Nanobody design against a ubiquinol-cytochrome c chaperone domain-containing protein from Alphaproteobacteria

Target sequence: MVFERLFKGRNTKHAAAALYDSVVQQARRPELYTLLGVPDTIDGRFDVLVLHVHLILRRLRGDGASMTGFAQALFDALFFDMDRTLRAMGVGDMSVGKRVKDMIRAYYGRAAAYDAALQVDDDALLLDALGRNVFAGAPGPDGGVGLARYVRRSVDAIAAHSSSDILAGGVRFPDLLPMGDGV

Starting nanobody, numbered sequentially along the chain: QVQLQESGGGLVQAGGSLRLSCAASGSTLSGSSMGWYRQAPGKEREFVATIGWLGGTYYADSVKGRFTISRDNAKNTVYLQMNSLKPEDTAVYYCAVGSGNSLRRPSDAAYWGQGTQVTVSS

Folding the sequences together gives this model.
């Protein structure tokens, strides 16, 4: 019993860390910045990473106790990485905890906007949420439509994974290149 | 509630410099951008510069290379250093705080200051 809980907990953390690493690789894809217009700033990088992690956490909401543990592990991986990033940028030990608390609060504000937008099929709220949170009020020439489409496709792709696939750390995001038009 | 107080406006000759400050007080500003807009007589309020909560900066094309925005999170203060001023920069300058990280459109501002006049003589 105690051994099984310790073993399961370690597997959950390893799977969440592996999933988090793959999400970071996806959020670093140059196409987000070059094609979809995400600002290549520290704020834009944070907002796009948070967007991806939140789409997974949104999918996991309301599942059983084992999914709650995995969701917590994924959330913790994100903010552990934020703590390390702030320290590498020179934020002092006495300030970093406050800064991470503020980033968590900023995350929940963004998450609420995305959840509201994703409850409806019309993209007006989603374009507004992405415009405010990712594009800093100035989306590219397409008005943020490319990123909104990618988000909708990502929601669908994540929904197609079983809970056991997600627990194993396996989620595939859609391609960022335009489908089928070659232009 | 957030209250914004601008300072540093005034009259300056073309080619001169001014530094605007805006101190924010009240509720927490976690995750919010701060920035500057301006409004010339008879014109719509336009974006000048914004700085994200994590330090990313954005500028209108008309001011890029001449204006520098900076932020002191400990003081909840944003600054706008304006160099190489032109008569076209004459306007009332408004400090703003965004809803979330967005502050490049007037509709994105959750809070506005009362404004400070900048006049650039030719």

All structures and outcomes here are computed predictions, and none comes from a binding measurement.

1. Mutating the binder's arginine 104 to threonine, in CDR3, is computed to be unfavorable. Arg104 lies against the target's loop residues Ala136 and Ala138, and with threonine the nanobody cannot be placed reliably. The short, branched side chain may not cover this loop as well.

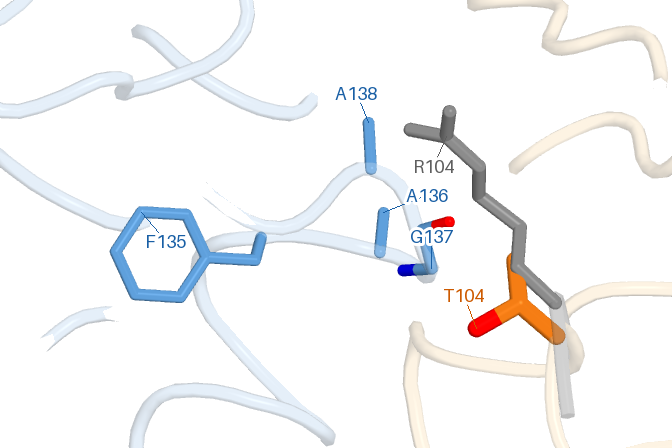
Arginine 104 to threonine beside target residues Phe135 to Ala138, with the old side chain gray, the new one orange and the target's residues blue. Here and below, any dashes link polar atoms that lie close in one sampled model; the text counts only contacts that most of the models share.

2. Changing leucine 54 to asparagine, in CDR2, is far inferior by the score. Leu54 nestles among the target's Ile42, Asp43, Phe46 and Met103, and its backbone hydrogen-bonds to Asp43. The variant has no dependable pose, probably because a polar amide suits this largely hydrophobic patch poorly.

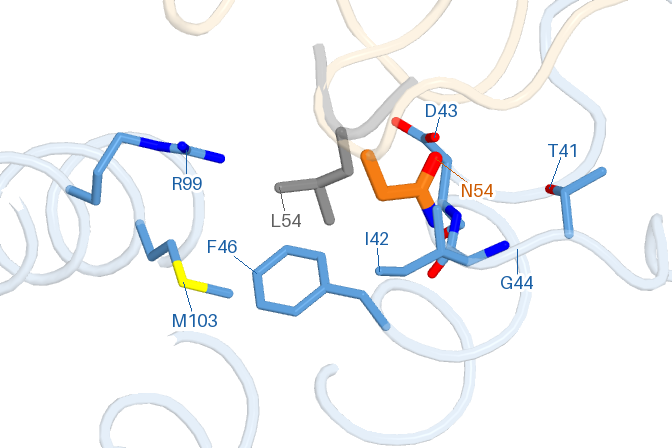
Leucine 54 to asparagine, overlaid on the earlier pose near target Ile42, Asp43, Phe46 and Met103.

3. With threonine 28 to serine (CDR1), glycine 56 to serine (CDR2) and asparagine 101 to serine (CDR3), the modelled interface improves. Ser56 keeps glycine's backbone hydrogen bond to the target's Asp43 and adds bonds to Thr41, Asp43 and the backbone of Ile42 and Asp43. Ser101, like asparagine, bonds to the target's Asp47, but also reaches the backbone of Arg132 and Asn133. Residue 28 only grazes the target either way. Small hydroxyl groups seem to suit these sites, though their separate effects are unknown. All three carry forward in the running best.

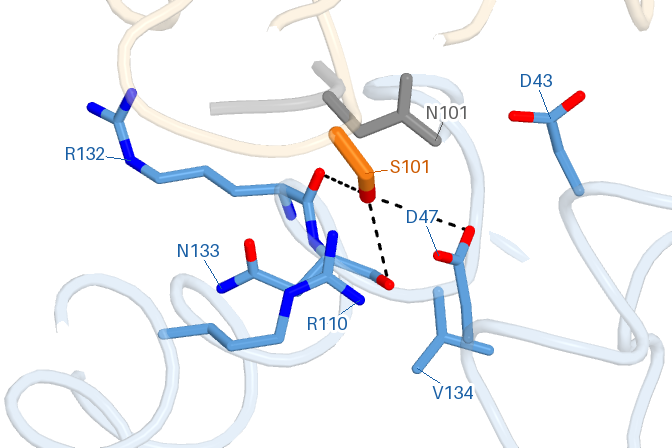
Asparagine 101 to serine, with target Asp47, Arg132 and Asn133.

4. Combining tryptophan 53 to tyrosine (CDR2), serine 101 to phenylalanine and arginine 104 to threonine is computed to be highly unfavorable. In the running best, Trp53 rests on the target's Met103, Ala106 and Arg110, while Ser101 and Arg104 engage the stretch from Arg132 to Ala138. No trustworthy pose remains. Thr104 is already unfavorable alone, and phenylalanine lacks serine's hydroxyl, but the loss cannot be apportioned.

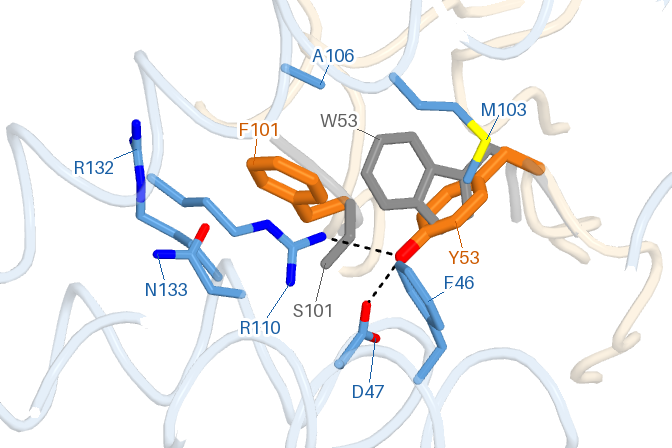
Tryptophan 53 to tyrosine and serine 101 to phenylalanine, with target Asp47, Met103, Arg110 and Asn133.

5. The variant with serine 101 to isoleucine is inferior by the score. Isoleucine gives up the hydrogen bonds to the target's Asp47 and the Arg132 and Asn133 backbone, and only brushes the latter two residues. The binder's Ser56 also loses its bond to the Ile42 backbone. A hydrocarbon side chain apparently has little to offer this polar site.

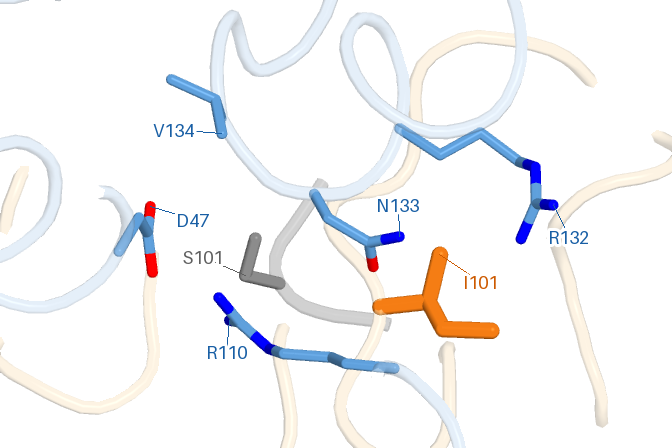
Serine 101 to isoleucine, with target Asp47, Arg132 and Asn133.

6. When serine 56 to leucine, serine 101 to aspartate and serine 107 to threonine (CDR3) are made together, the modelled interface deteriorates sharply. No pose is reliable. Leucine cannot supply Ser56's side-chain hydrogen bonds, and aspartate would put a negative charge near the target's Asp47, so either could contribute. Ser107 has no consistent target contact to lose.

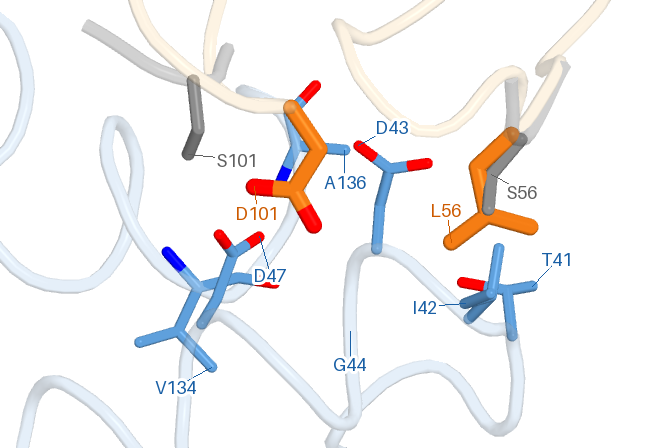
Serine 56 to leucine and serine 101 to aspartate, overlaid on the earlier pose near target Thr41, Asp43 and Asp47.

7. Mutating serine 56 to tryptophan is far inferior by the score. Serine fits closely against the target's Thr41 and Asp43, bonding to both, whereas the variant finds no settled position. Since glycine is tolerated here, the indole's bulk is a likelier cause than the missing hydroxyl alone.

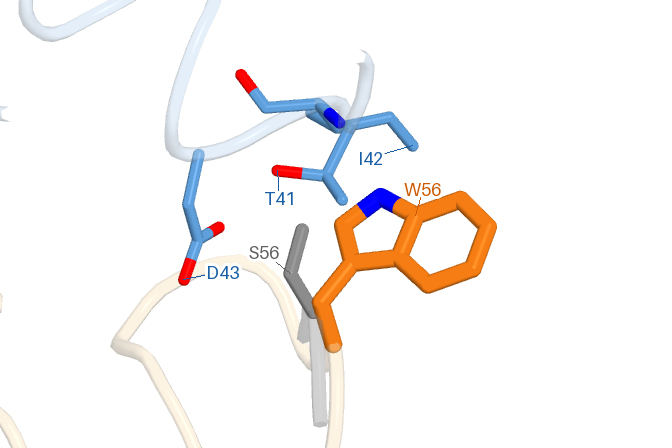
Serine 56 to tryptophan, with target Thr41, Ile42 and Asp43.

8. Changing serine 102 to tyrosine, in CDR3, is computed to be favorable. Ser102 bonds to the target's backbone at Arg132, Ala136 and Gly137. Tyrosine instead hydrogen-bonds to Asp47 and lies against Asp47, Asn133 and Ala136, while the binder's Ser101 trades its earlier bonds for one to Asn133. The ring's added surface and reach may outweigh the lost bonds. Tyr102 joins the running best.

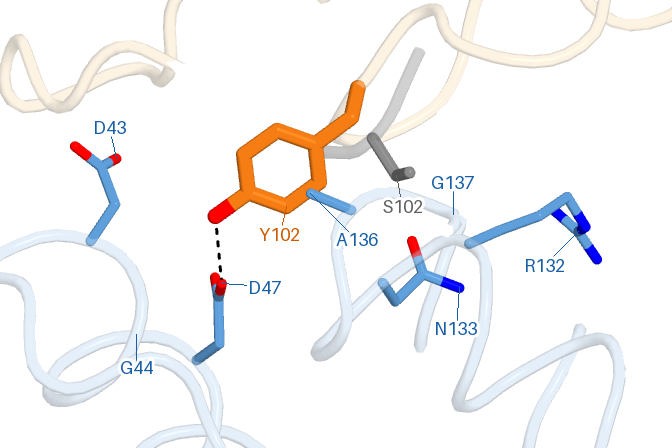
Serine 102 to tyrosine, with target Asp47, Arg132, Asn133 and Ala136.

9. With tryptophan 53 to tyrosine on its own, the modelled interface deteriorates. Both residues make backbone hydrogen bonds to the target's Asp43 and Arg99. Tryptophan leans on Asp102, whereas tyrosine meets Phe46, Asp47 and Met103 and bonds to Asp47 and Arg110. The binder's Ser101 loses its bond to Asn133, but other contacts form, so the decline has no clear explanation. Tyr53 and the binder's Tyr102 may be competing for Asp47.

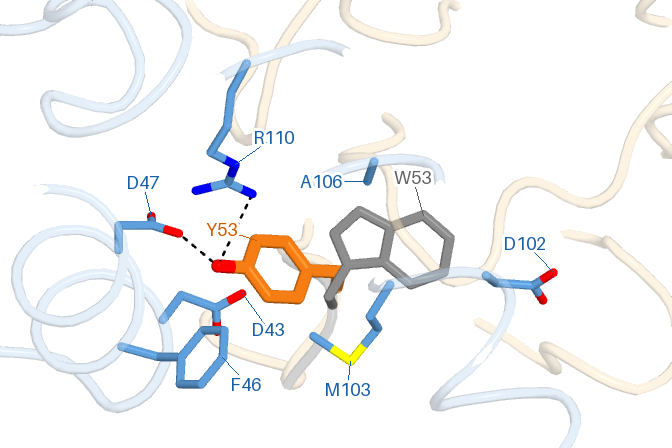
Tryptophan 53 to tyrosine, with target Phe46, Asp47, Asp102, Met103 and Arg110.

10. The combination of glycine 31 to glutamate (CDR1), tryptophan 53 to aspartate and serine 56 to glycine is computed to be strongly unfavorable. The variant cannot be positioned with any certainty. It brings negative charges toward the target's Asp102 and Asp43, and removes both the aromatic ring at 53 and the hydroxyl at 56. Repulsion is plausible, but no mutation is isolated.

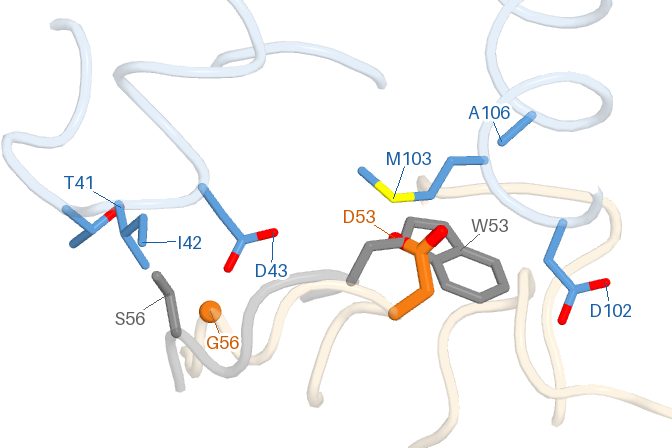
Tryptophan 53 to aspartate and serine 56 to glycine, overlaid on the earlier pose near target Thr41, Asp43 and Asp102.

11. The variant with tryptophan 53 to tyrosine, glycine 98 to serine (CDR3) and tyrosine 102 to serine is superior by the score. Tyr53 again meets the target's Phe46 and Met103 and bonds to Asp47. Ser102 restores its backbone bond with Arg132, and Ser101 regains Asp47. On the binder, Ser28 also gains a bond to the target's Asp102, and Tyr58 settles against Thr41. The contrast with variant 9 suggests that one tyrosine at Asp47 works better than two, although residue 98, which makes no lasting target contact, could also act through loop shape. This becomes the running best.

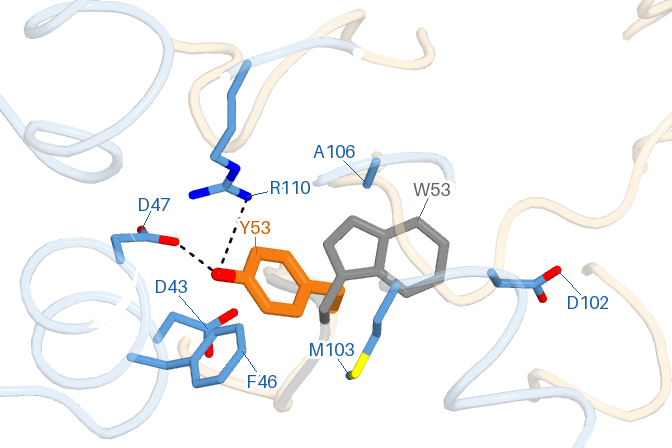
Tryptophan 53 to tyrosine, with target Asp43, Phe46, Asp47 and Met103.

12. Making glycine 31 to alanine, leucine 54 to phenylalanine and arginine 104 to isoleucine together is far inferior by the score. Phe54 occupies much the same patch as leucine, and Ala31 adds contacts with the target's Asp102 and Met103. However, the binder's Ser28 and Ser30 lose their bonds to Asp102, Tyr53 leaves Phe46, and Ile104 keeps Gly137 but misses Ala136. Added bulk at 31 or 54 may displace neighbors, though the effects cannot be separated.

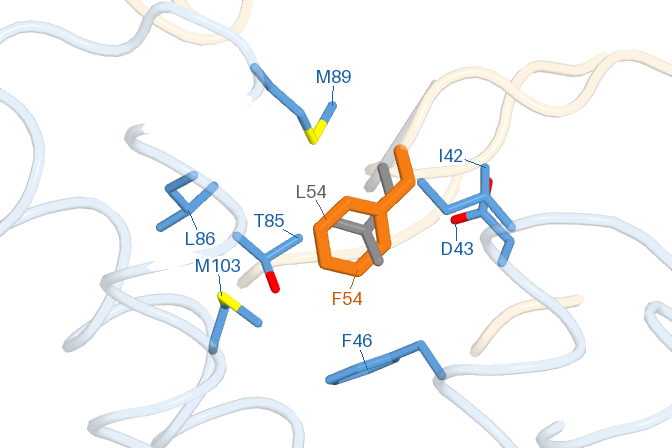
Leucine 54 to phenylalanine, with target Ile42, Phe46, Met89 and Met103.

13. On mutating serine 101 to arginine, the modelled interface deteriorates markedly. Arginine forms a salt bridge with the target's Asp47, but comes close to the positively charged Arg110 and gives up serine's bonds to the Arg132 and Asn133 backbone. Repulsion and the lost bonds probably outweigh the new ion pair.

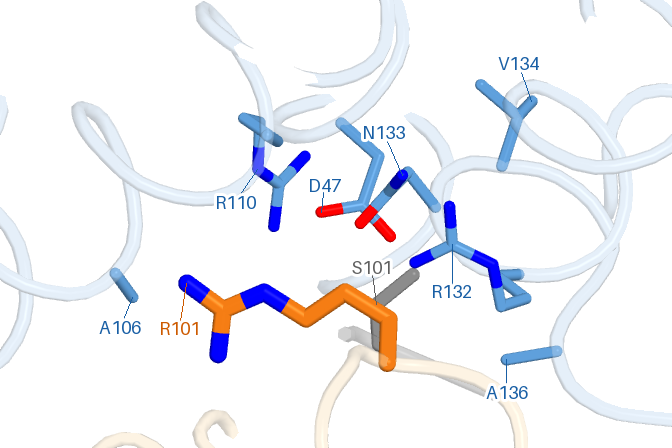
Serine 101 to arginine, with target Asp47, Arg110, Arg132 and Asn133.

14. Serine 28 to asparagine, glycine 100 to arginine (CDR3) and serine 102 to methionine are together computed to be very unfavorable. Asn28 loses serine's hydrogen bonds to the target's Lys98 and Asp102. Arg100 sits against the like-charged Arg132, and Met102 loses the backbone bond to that residue, making only glancing contact. Any of these could contribute.

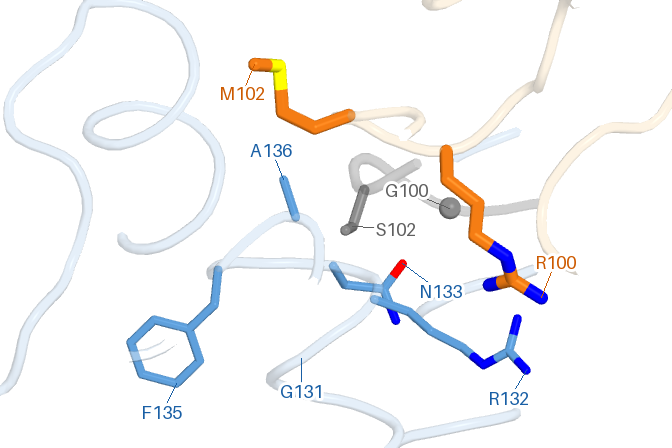
Serine 102 to methionine and glycine 100 to arginine, with target Arg132, Asn133 and Ala136.

15. With the binder's arginine 105 to proline, in CDR3, the modelled interface improves. Arginine forms a salt bridge with the target's Asp128 but also lies near Arg132, while proline makes no persistent contact. The nanobody shifts: its framework Phe47 meets the target's Gly137 and Ala138, and its Thr50 bonds to the Ala136 backbone. In exchange, Tyr53 leaves the target's Phe46, Leu54 leaves Met82 and Ser101 releases Asp47. Relief of repulsion or a stiffer loop may explain the gain. Pro105 is kept.

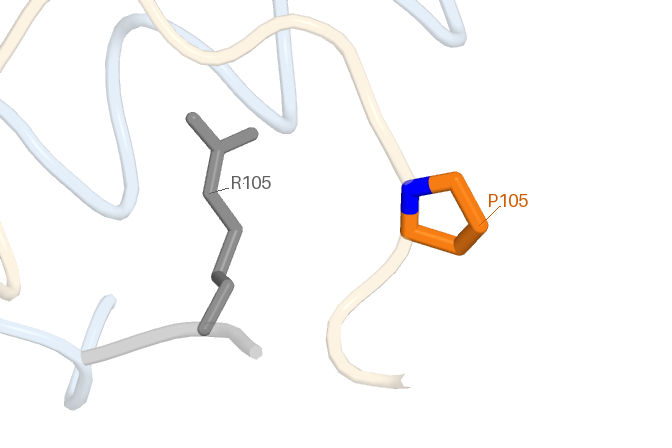
Arginine 105 to proline, with the old binder overlaid on the new pose and no target residue near enough to draw.

Variant 15 is the overall best, far superior to the start by the score and with a confidently predicted interface. It carries Ser28, Tyr53, Ser56, Ser98, Ser101 and Pro105.

Final sequence: QVQLQESGGGLVQAGGSLRLSCAASGSSLSGSSMGWYRQAPGKEREFVATIGYLGSTYYADSVKGRFTISRDNAKNTVYLQMNSLKPEDTAVYYCAVSSGSSLRPPSDAAYWGQGTQVTVSS

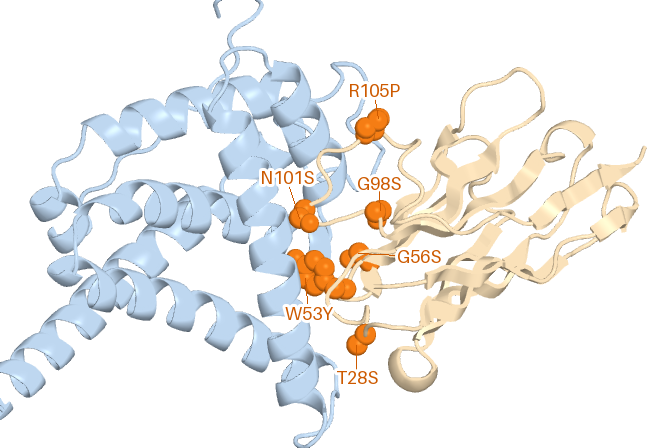
The final complex, with the target pale blue, the binder pale orange and side chains that differ from the start as orange spheres.

The predictions favor an interface centered on CDR2, whose backbone from 53 to 56 hydrogen-bonds to the target's Asp43. Position 54 suits leucine, which fills the patch at the target's Ile42, Phe46 and Met89, and position 56 suits a small serine beside Thr41. Position 53 suits an aromatic ring, with tyrosine reaching Asp47 and favored in the design that has Ser98 and Ser102. Around this center, the binder's Ser28 and Ser30 bond to the target's Asp102, while its Phe47, Thr50 and Tyr58 cover the loop from Ala136 to Ala138.

In CDR3, the predictions favor small residues at 99 to 102, alongside the target's Arg132 and Asn133, with proline at 105 and arginine kept over threonine at 104. They disfavor asparagine at 54, bulk at 56, and isoleucine or arginine at 101. Tyrosine at 102 helps alongside Trp53, but tyrosines at both positions fare worse. Charges call for care, because a salt bridge does not appear to pay when it also places a binder arginine beside the target's Arg110 or Arg132.